# Mutating a minibinder against a DUF11 protein

The target is a DUF11 domain-containing protein from Thalassolituus oleivorans MIL-1.

Target sequence: MNVLSDPLNGSTNPKAIPGAEVAYQLNIINQGEGESDPDSIQLIDHLAANTPLFVGNFANGSPIELADGTPASTLTLTFTSLDSATDDIDFSNNGGTSFTYIPNPDADGFDPLVTDIRITPKGTMPGSVGGGSPQFTLIYKVKVQ

Starting binder, 63 residues: MKLELIQRASLADSDDPDDAAEVRVSVDPGLGDGETASLTATLQFGDLENRVEVRLRRPPRRR

Modelled complex:
């Protein structure tokens, strides 16, 4: 058996109840002294099956929030519309083979056809020099069918 | 550069630690020009499997 431990918190695996919303939180930390090259970081979330993605707007006007940590990452994430070819958020409906899908939200703002999200923050992330590790958090949500 | 990814999933509006799962991975790549490195975290939340890949790329030098 190649996997002997479950990375889950606590003693049991949480249950995903149909209709429930699941929030994802990705925390990215540069623990090294070197800064990133400009525009060098890309994240791809390969979403679990049968979990429609929220493609409406959080308070920031985007389906994905970026929150800087302490120290700040100084990265930015630009979103203008679901069909923008120049935004920092792209969507796939074919398992990540291409990220040209334009989501079509349902009445509640979810699109079940999105299979993957590609997130490309822009800028240069500082290194850990004398005051902690720069970091940021990405937040998005799905619902369970 | 040494990146760490912490991937967390939770039921919305729940503070119960049994309603959350977390995985942590890191990479310390020595990238040359035009090279990429990646790290992948796979999180189980009930029957849901969510996989996140973080890619790091060093741009090619211009002449």
């Amino acid at each position: 058996m190649n996997v002997l431990s479950d990375p889950l918190n606590g003693s049991t695996n949480p249950k995903a109840i149909p209709g429930a919303e699941v929030a994802y939180q990705l925390n990215i930390i540069n623990q090294g002294e070197g800064e990133s090259d400009p525009d060098s970081i890309q994240l791809i979330d390969h979403l679990a099956a049968n979990t429609p993605l929220f493609v409406g707007n959080f308070a920031n006007g985007s389906p994905i929030e970026l929150a800087d940590g302490t120290p700040a990452s100084t990265l930015t994430l630009t979103f203008t519309s679901l069909d923008s070819a120049t935004d920092d958020i792209d969507f796939s409906n074919n398992g990540g083979t291409s990220f040209t899908y334009i989501p079509n939200p349902d009445a509640d703002g979810f699109d079940p056809l999105v299979t993957d999200i590609r997130i490309t923050p822009k800028g240069t992330m500082p290194g850990s020099v004398g005051g902690g590790s720069p970091q940021f958090t990405l937040i998005y949500k799905v619902k369970v069918q | 550069m040494k990146l760490e990814l912490i991937q967390r999933a939770s039921l919305a509006d729940s503070d119960d630690p049994d309603d959350a799962a977390e995985v942590r991975v890191s990479v310390d790549p020595g990238l040359g020009d035009g090279e990429t490195a990646s790290l992948t975290a796979t999180l189980q939340f009930g029957d849901l499997e969510n996989r996140v890949e973080v890619r790091l790329r060093r741009p090619p030098r211009r002449r």

The binder sits with its first strand paired along the target's Glu21 to Gln31, and its fourth along the target's Ser40 to His46. Every structure here is computed, and every binding outcome is inferred from those models without measurement. Each variant is compared with the template, the best design so far.

## Lys2Leu and Asn50Asp

If these were the only differences from the template, would binding remain the same? Yes, it is predicted to hold. In the first strand, Leu2 keeps lysine's contacts with the target's Asn30 and Gln31. In the fourth, Asp50 still touches the target's Tyr24, but gives up hydrogen bonds to Asp45 and Ala48 and brings like charges together. The template stays.

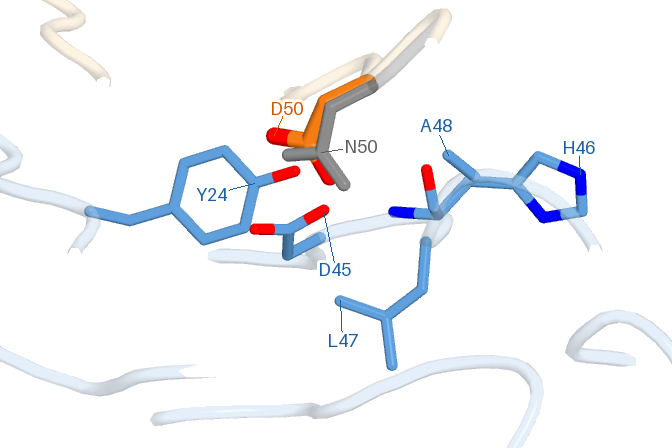
Asn50Asp, old side chain gray and new orange, with the target's Tyr24 and Asp45 to Ala48 in blue. These views use one predicted model apiece and draw its polar contacts as dashes; the text counts only contacts that most of the models share.

## Gln7Ile and Phe45Leu

Is this variant likely to gain or lose affinity? Likely neither, by prediction. First-strand Ile7 loses glutamine's contact with the target's Leu26, while third-strand Leu45 leaves the target's Pro14, Ala16 and Val22 for Tyr24. The pose shifts, perhaps compensating, and neither mutation is kept.

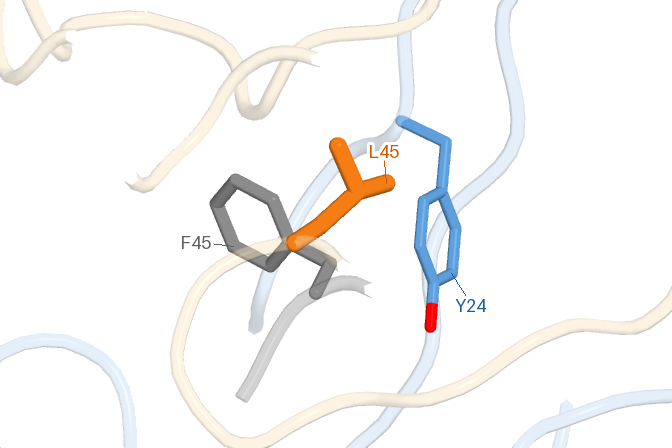
Phe45Leu by the target's Tyr24, with the old binder overlaid on the new pose.

## Asn50Asp and Arg55Thr

Is this variant a weaker or stronger partner? Stronger, the models suggest. Asp50 sits as it did earlier. Fourth-strand Thr55 loses arginine's side-chain hydrogen bond to the target's Gln42 but keeps the backbone pairing, and binder Glu49 now pairs with the target's Ala48. Threonine's preference for strands may help, though it is not tested alone. Both mutations enter the template.

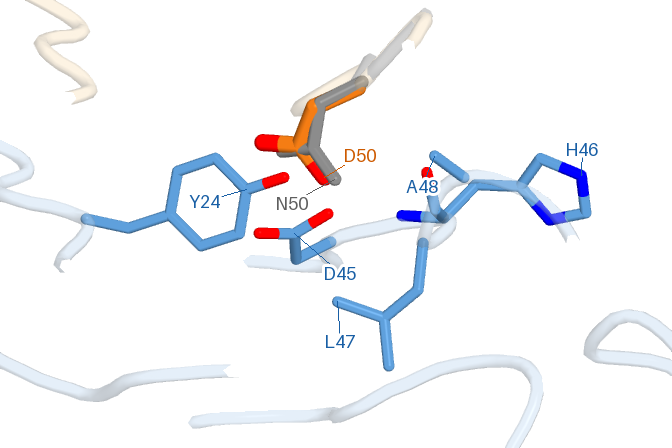
Asn50Asp among the target's Tyr24, Asp45, His46, Leu47 and Ala48.

## Glu53Thr and Pro59Arg

Would binding remain the same with these two mutations? No, it is predicted to increase. Thr53 preserves the fourth strand's pairing with the target's Ile44. In the following loop, proline only rested against the target's Asp37, whereas Arg59 hydrogen-bonds to Asp37 and Pro38. A positive residue plausibly suits this acidic loop, but either mutation could be responsible. Both carry forward.

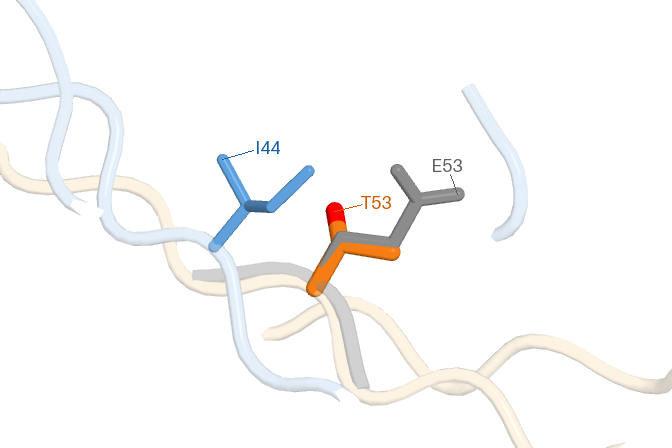
Glu53Thr beside the target's Ile44.

## Leu39Gln and Leu56Ile

Should this variant gain or lose affinity? Its computed affinity holds. Third-strand position 39 loses a marginal contact with the target's Leu4, and fourth-strand Ile56 grazes the target's Ser40 and Ile41 just as leucine did. Both lie at the fringe, and the template stands.

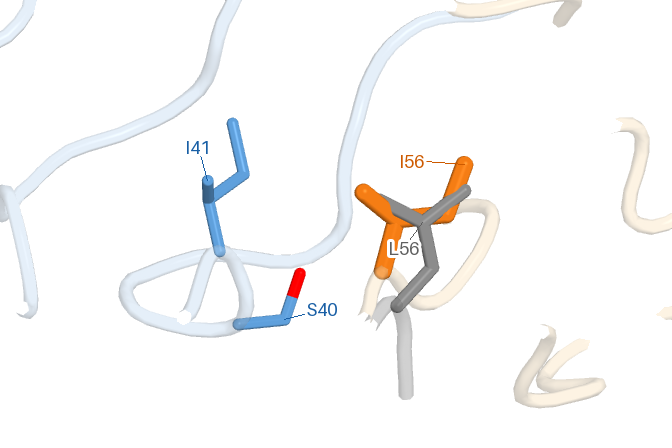
Leu56Ile near the target's Ser40 and Ile41.

## Leu3Asp and Leu39Ser

Do these mutations make a weaker or stronger partner? Far weaker, by prediction. First-strand Leu3 lay against the target's Ile28, but neither new residue holds a contact, and the binder sits differently. Since position 39 tolerated glutamine, the likelier cause is a charge placed against a hydrophobic neighbor, though this is not isolated. Both are dropped.

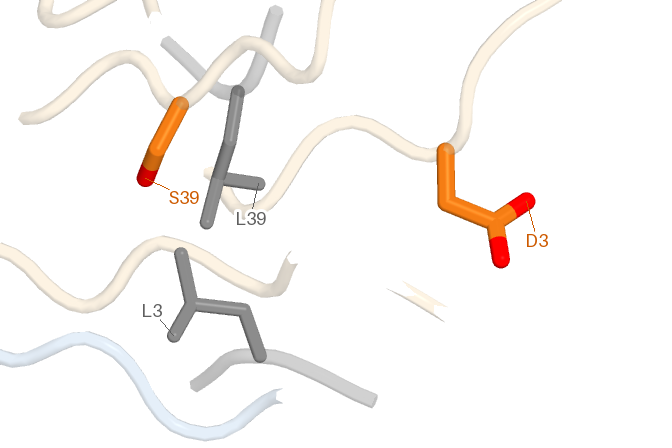
Leu3Asp and Leu39Ser, with the old binder overlaid on the new pose and no target residue near enough to draw.

## Glu4Pro

If Glu4Pro were the only difference, would binding remain the same? No, it is predicted to fall sharply. Glu4 paired with the target's Ile29 and hydrogen-bonded to Gln31; Pro4 loses both, and the pose changes. Proline lacks a backbone NH, so it probably breaks the strand pairing. The template keeps glutamate.

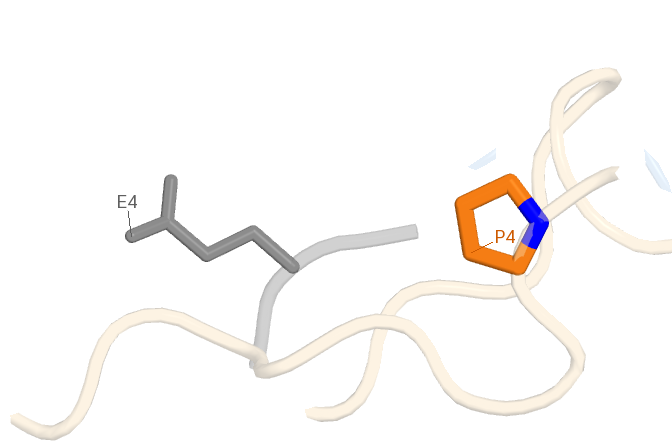
Glu4Pro, with the old binder overlaid on the new pose and no target residue in range.

## Ile6Thr and Leu48Trp

Is this variant likely to gain or lose affinity? It is expected to lose some. Thr6 still pairs with the target's Asn27 but no longer packs against it. Fourth-strand Trp48 adds the target's Val22 and Val144 to leucine's contacts with Ala16, Ala48 and Thr51. However, binder Glu49 loses its pairing, so the ring may crowd the strand. Neither is kept.

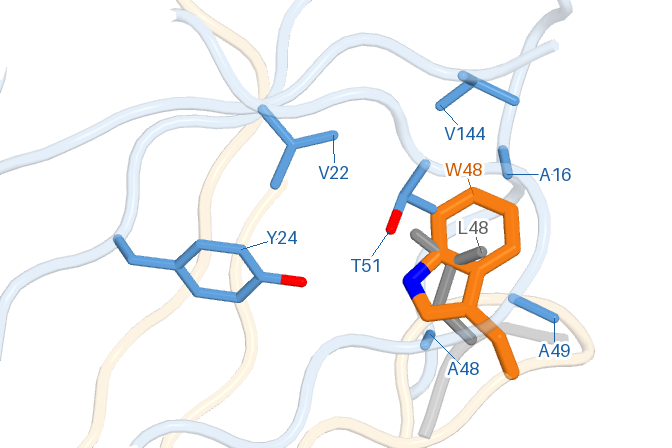
Leu48Trp among the target's Ala16, Val22, Tyr24, Ala48, Ala49, Thr51 and Val144.

## Lys2Ser

Is the Lys2Ser variant a weaker or stronger partner? Apparently neither, in the models. Ser2 loses a hydrogen bond to the target's Asn30 but still pairs with Gln31. As leucine was also tolerated, the backbone seems to matter most here. Lysine stays.

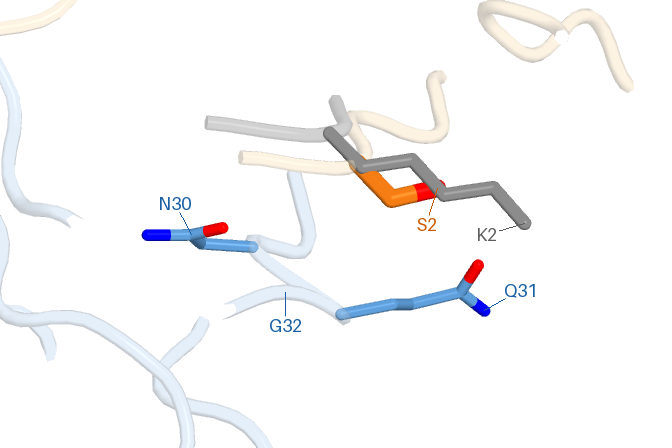
Lys2Ser beside the target's Asn30, Gln31 and Gly32.

## Ala9Phe and Ala12Val

Would these two mutations leave binding the same? No, a decrease is predicted. First-strand Phe9 reaches beyond the target's Tyr24 to Val22, and loop residue Val12 reaches beyond the target's Glu21 to Val22 and Ala23. Binder Glu49 loses its pairing, hinting that the added bulk disturbs the fit. Both alanines remain.

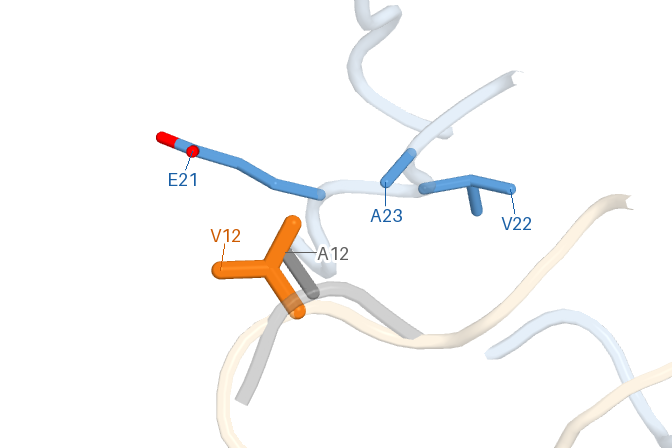
Ala12Val against the target's Glu21, Val22 and Ala23.

## Val25Leu

Is Val25Leu likely to gain or lose affinity? Its modelled affinity hardly moves. In the second strand, valine only brushed the target's Asp6 and leucine makes no lasting contact, so little seems at stake. Valine is retained.

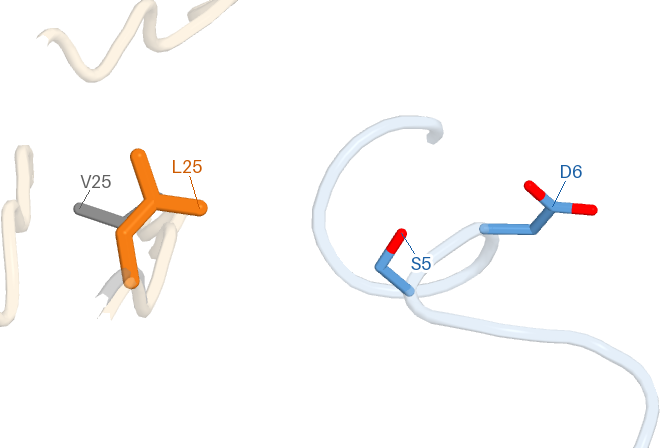
Val25Leu near the target's Ser5 and Asp6.

## Ala9Val and Phe45Met

Is this variant a weaker or stronger partner? Weaker, the prediction says. Val9 touches the target's Tyr24 as alanine did, while Met45 trades phenylalanine's packing on the target's Pro14, Ala16 and Val22 for glancing contacts. That loss may matter, but Leu45 was tolerated and both variants enlarging Ala9 fare worse, so the cause is unresolved. The template stays.

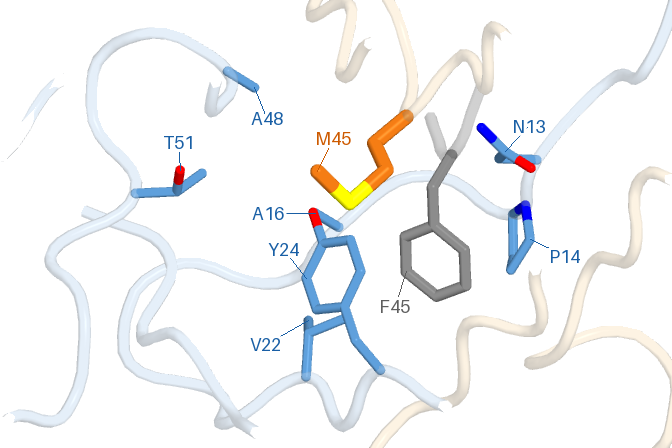
Phe45Met amid the target's Asn13, Pro14, Ala16, Val22, Tyr24, Ala48 and Thr51.

## Asp50Trp

With Asp50Trp alone, would binding remain the same? No, it is predicted to drop steeply. The binder changes pose, taking position 50 from the target's Tyr24 and Asp45 to a patch around Ile28, Ile41 and Met125. A site that accepts asparagine and aspartate probably lacks room for tryptophan. Aspartate stays.

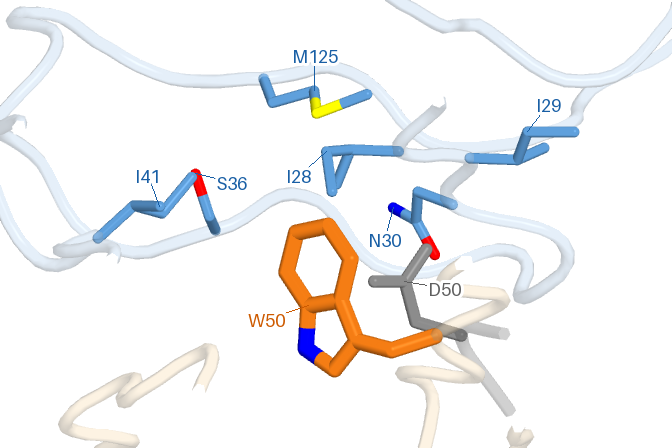
Asp50Trp with the target's Ile28 to Asn30, Ser36, Ile41 and Met125, the old binder overlaid on the new pose.

## Glu49Val and Arg59Gly

Should this variant gain or lose affinity? A loss is expected. Val49 keeps the pairing with the target's Ala48. Gly59 gives up arginine's contacts with the target's Asp37 and Pro38, making only a backbone bond to Glu35. The missing side chain is a plausible cause, though Val49 may contribute. Both are discarded.

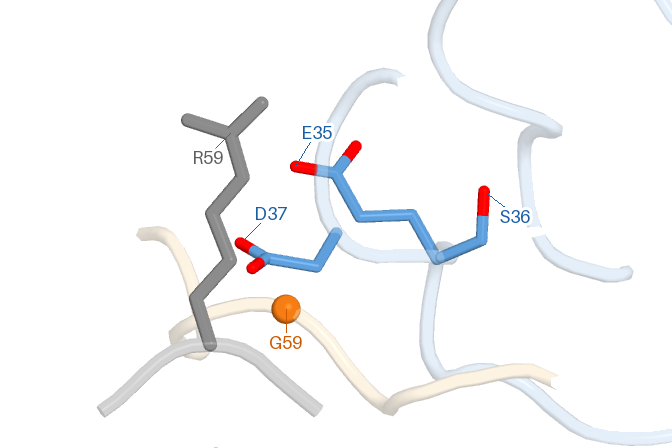
Arg59Gly by the target's Glu35, Ser36 and Asp37, with the old binder overlaid on the new pose.

## Leu3Ile

Is the Leu3Ile variant a weaker or stronger partner? Stronger, as modelled. Position 3 moves its contact from the target's Ile28 to Asn30. Binder Met1 and Ser26 gain backbone bonds to the target's Glu33 and Leu4, respectively, while a few other contacts fade. Isoleucine stays hydrophobic and favors strands, which may settle this end of the binder. It joins the template.

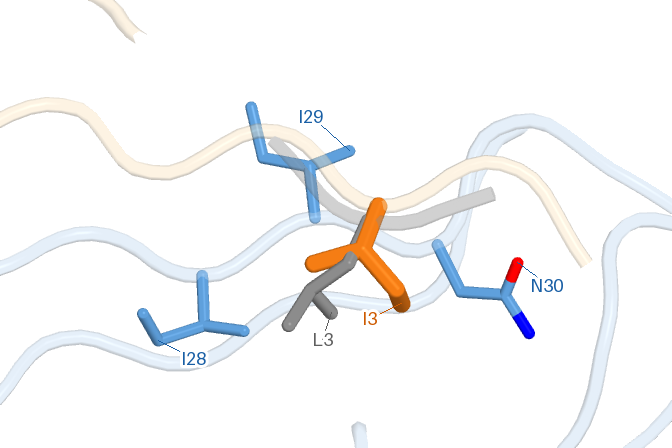
Leu3Ile alongside the target's Ile28, Ile29 and Asn30.

## Glu49Arg and Arg59Gln

Would binding remain the same with this pair? No, a large decrease is predicted. In the current template, Glu49 pairs with the target's Ala48, and Arg59 forms a salt bridge with the target's Glu35. Glutamine cannot supply that charge, but the variant cannot be placed reliably on the target, so contacts cannot show which mutation is responsible. Neither is adopted.

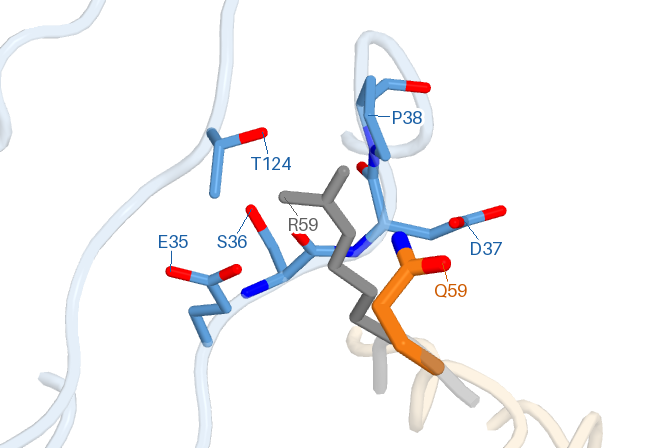
Arg59Gln overlaid on the earlier design's pose, near the target's Glu35 to Pro38 and Thr124.

## What this target wants

The best design carries Leu3Ile, Asn50Asp, Glu53Thr, Arg55Thr and Pro59Arg. It is predicted to bind far better than the start, with a confidently modelled interface.

Final sequence: MKIELIQRASLADSDDPDDAAEVRVSVDPGLGDGETASLTATLQFGDLEDRVTVTLRRRPRRR

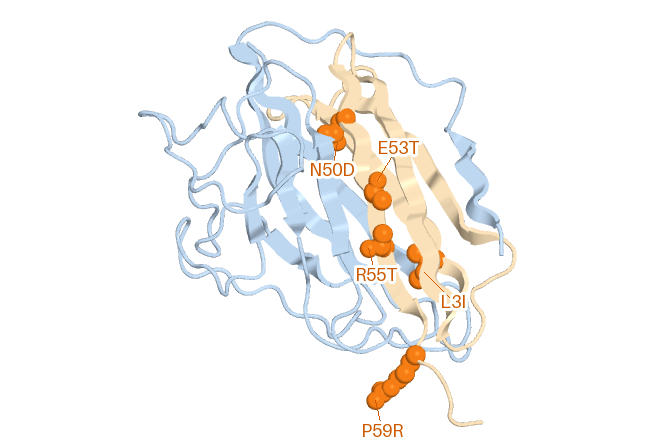
The final complex, target pale blue and binder pale orange, with mutated side chains as orange spheres.

The predictions favor unbroken backbone pairing along the binder's first and fourth strands, joined in the final design by its second strand along the target's Asn2 to Asp6. On the binder, they favor isoleucine at 3, a small polar residue at 50, threonines at 53 and 55, and arginine at 59 facing the target's acidic Glu35 and Asp37. They also support keeping alanines at 9 and 12 and hydrophobic packing from Ile6, Phe45 and Leu48. Apart from positions 3 and 50, these preferences rest on paired mutations. Positions 2, 25, 39 and 56 appear tolerant.

The models argue against proline at 4 and tryptophan at 50 and, less directly, against aspartate at 3, extra bulk at 9, 12 or 48, and changing Glu49 and Arg59 together.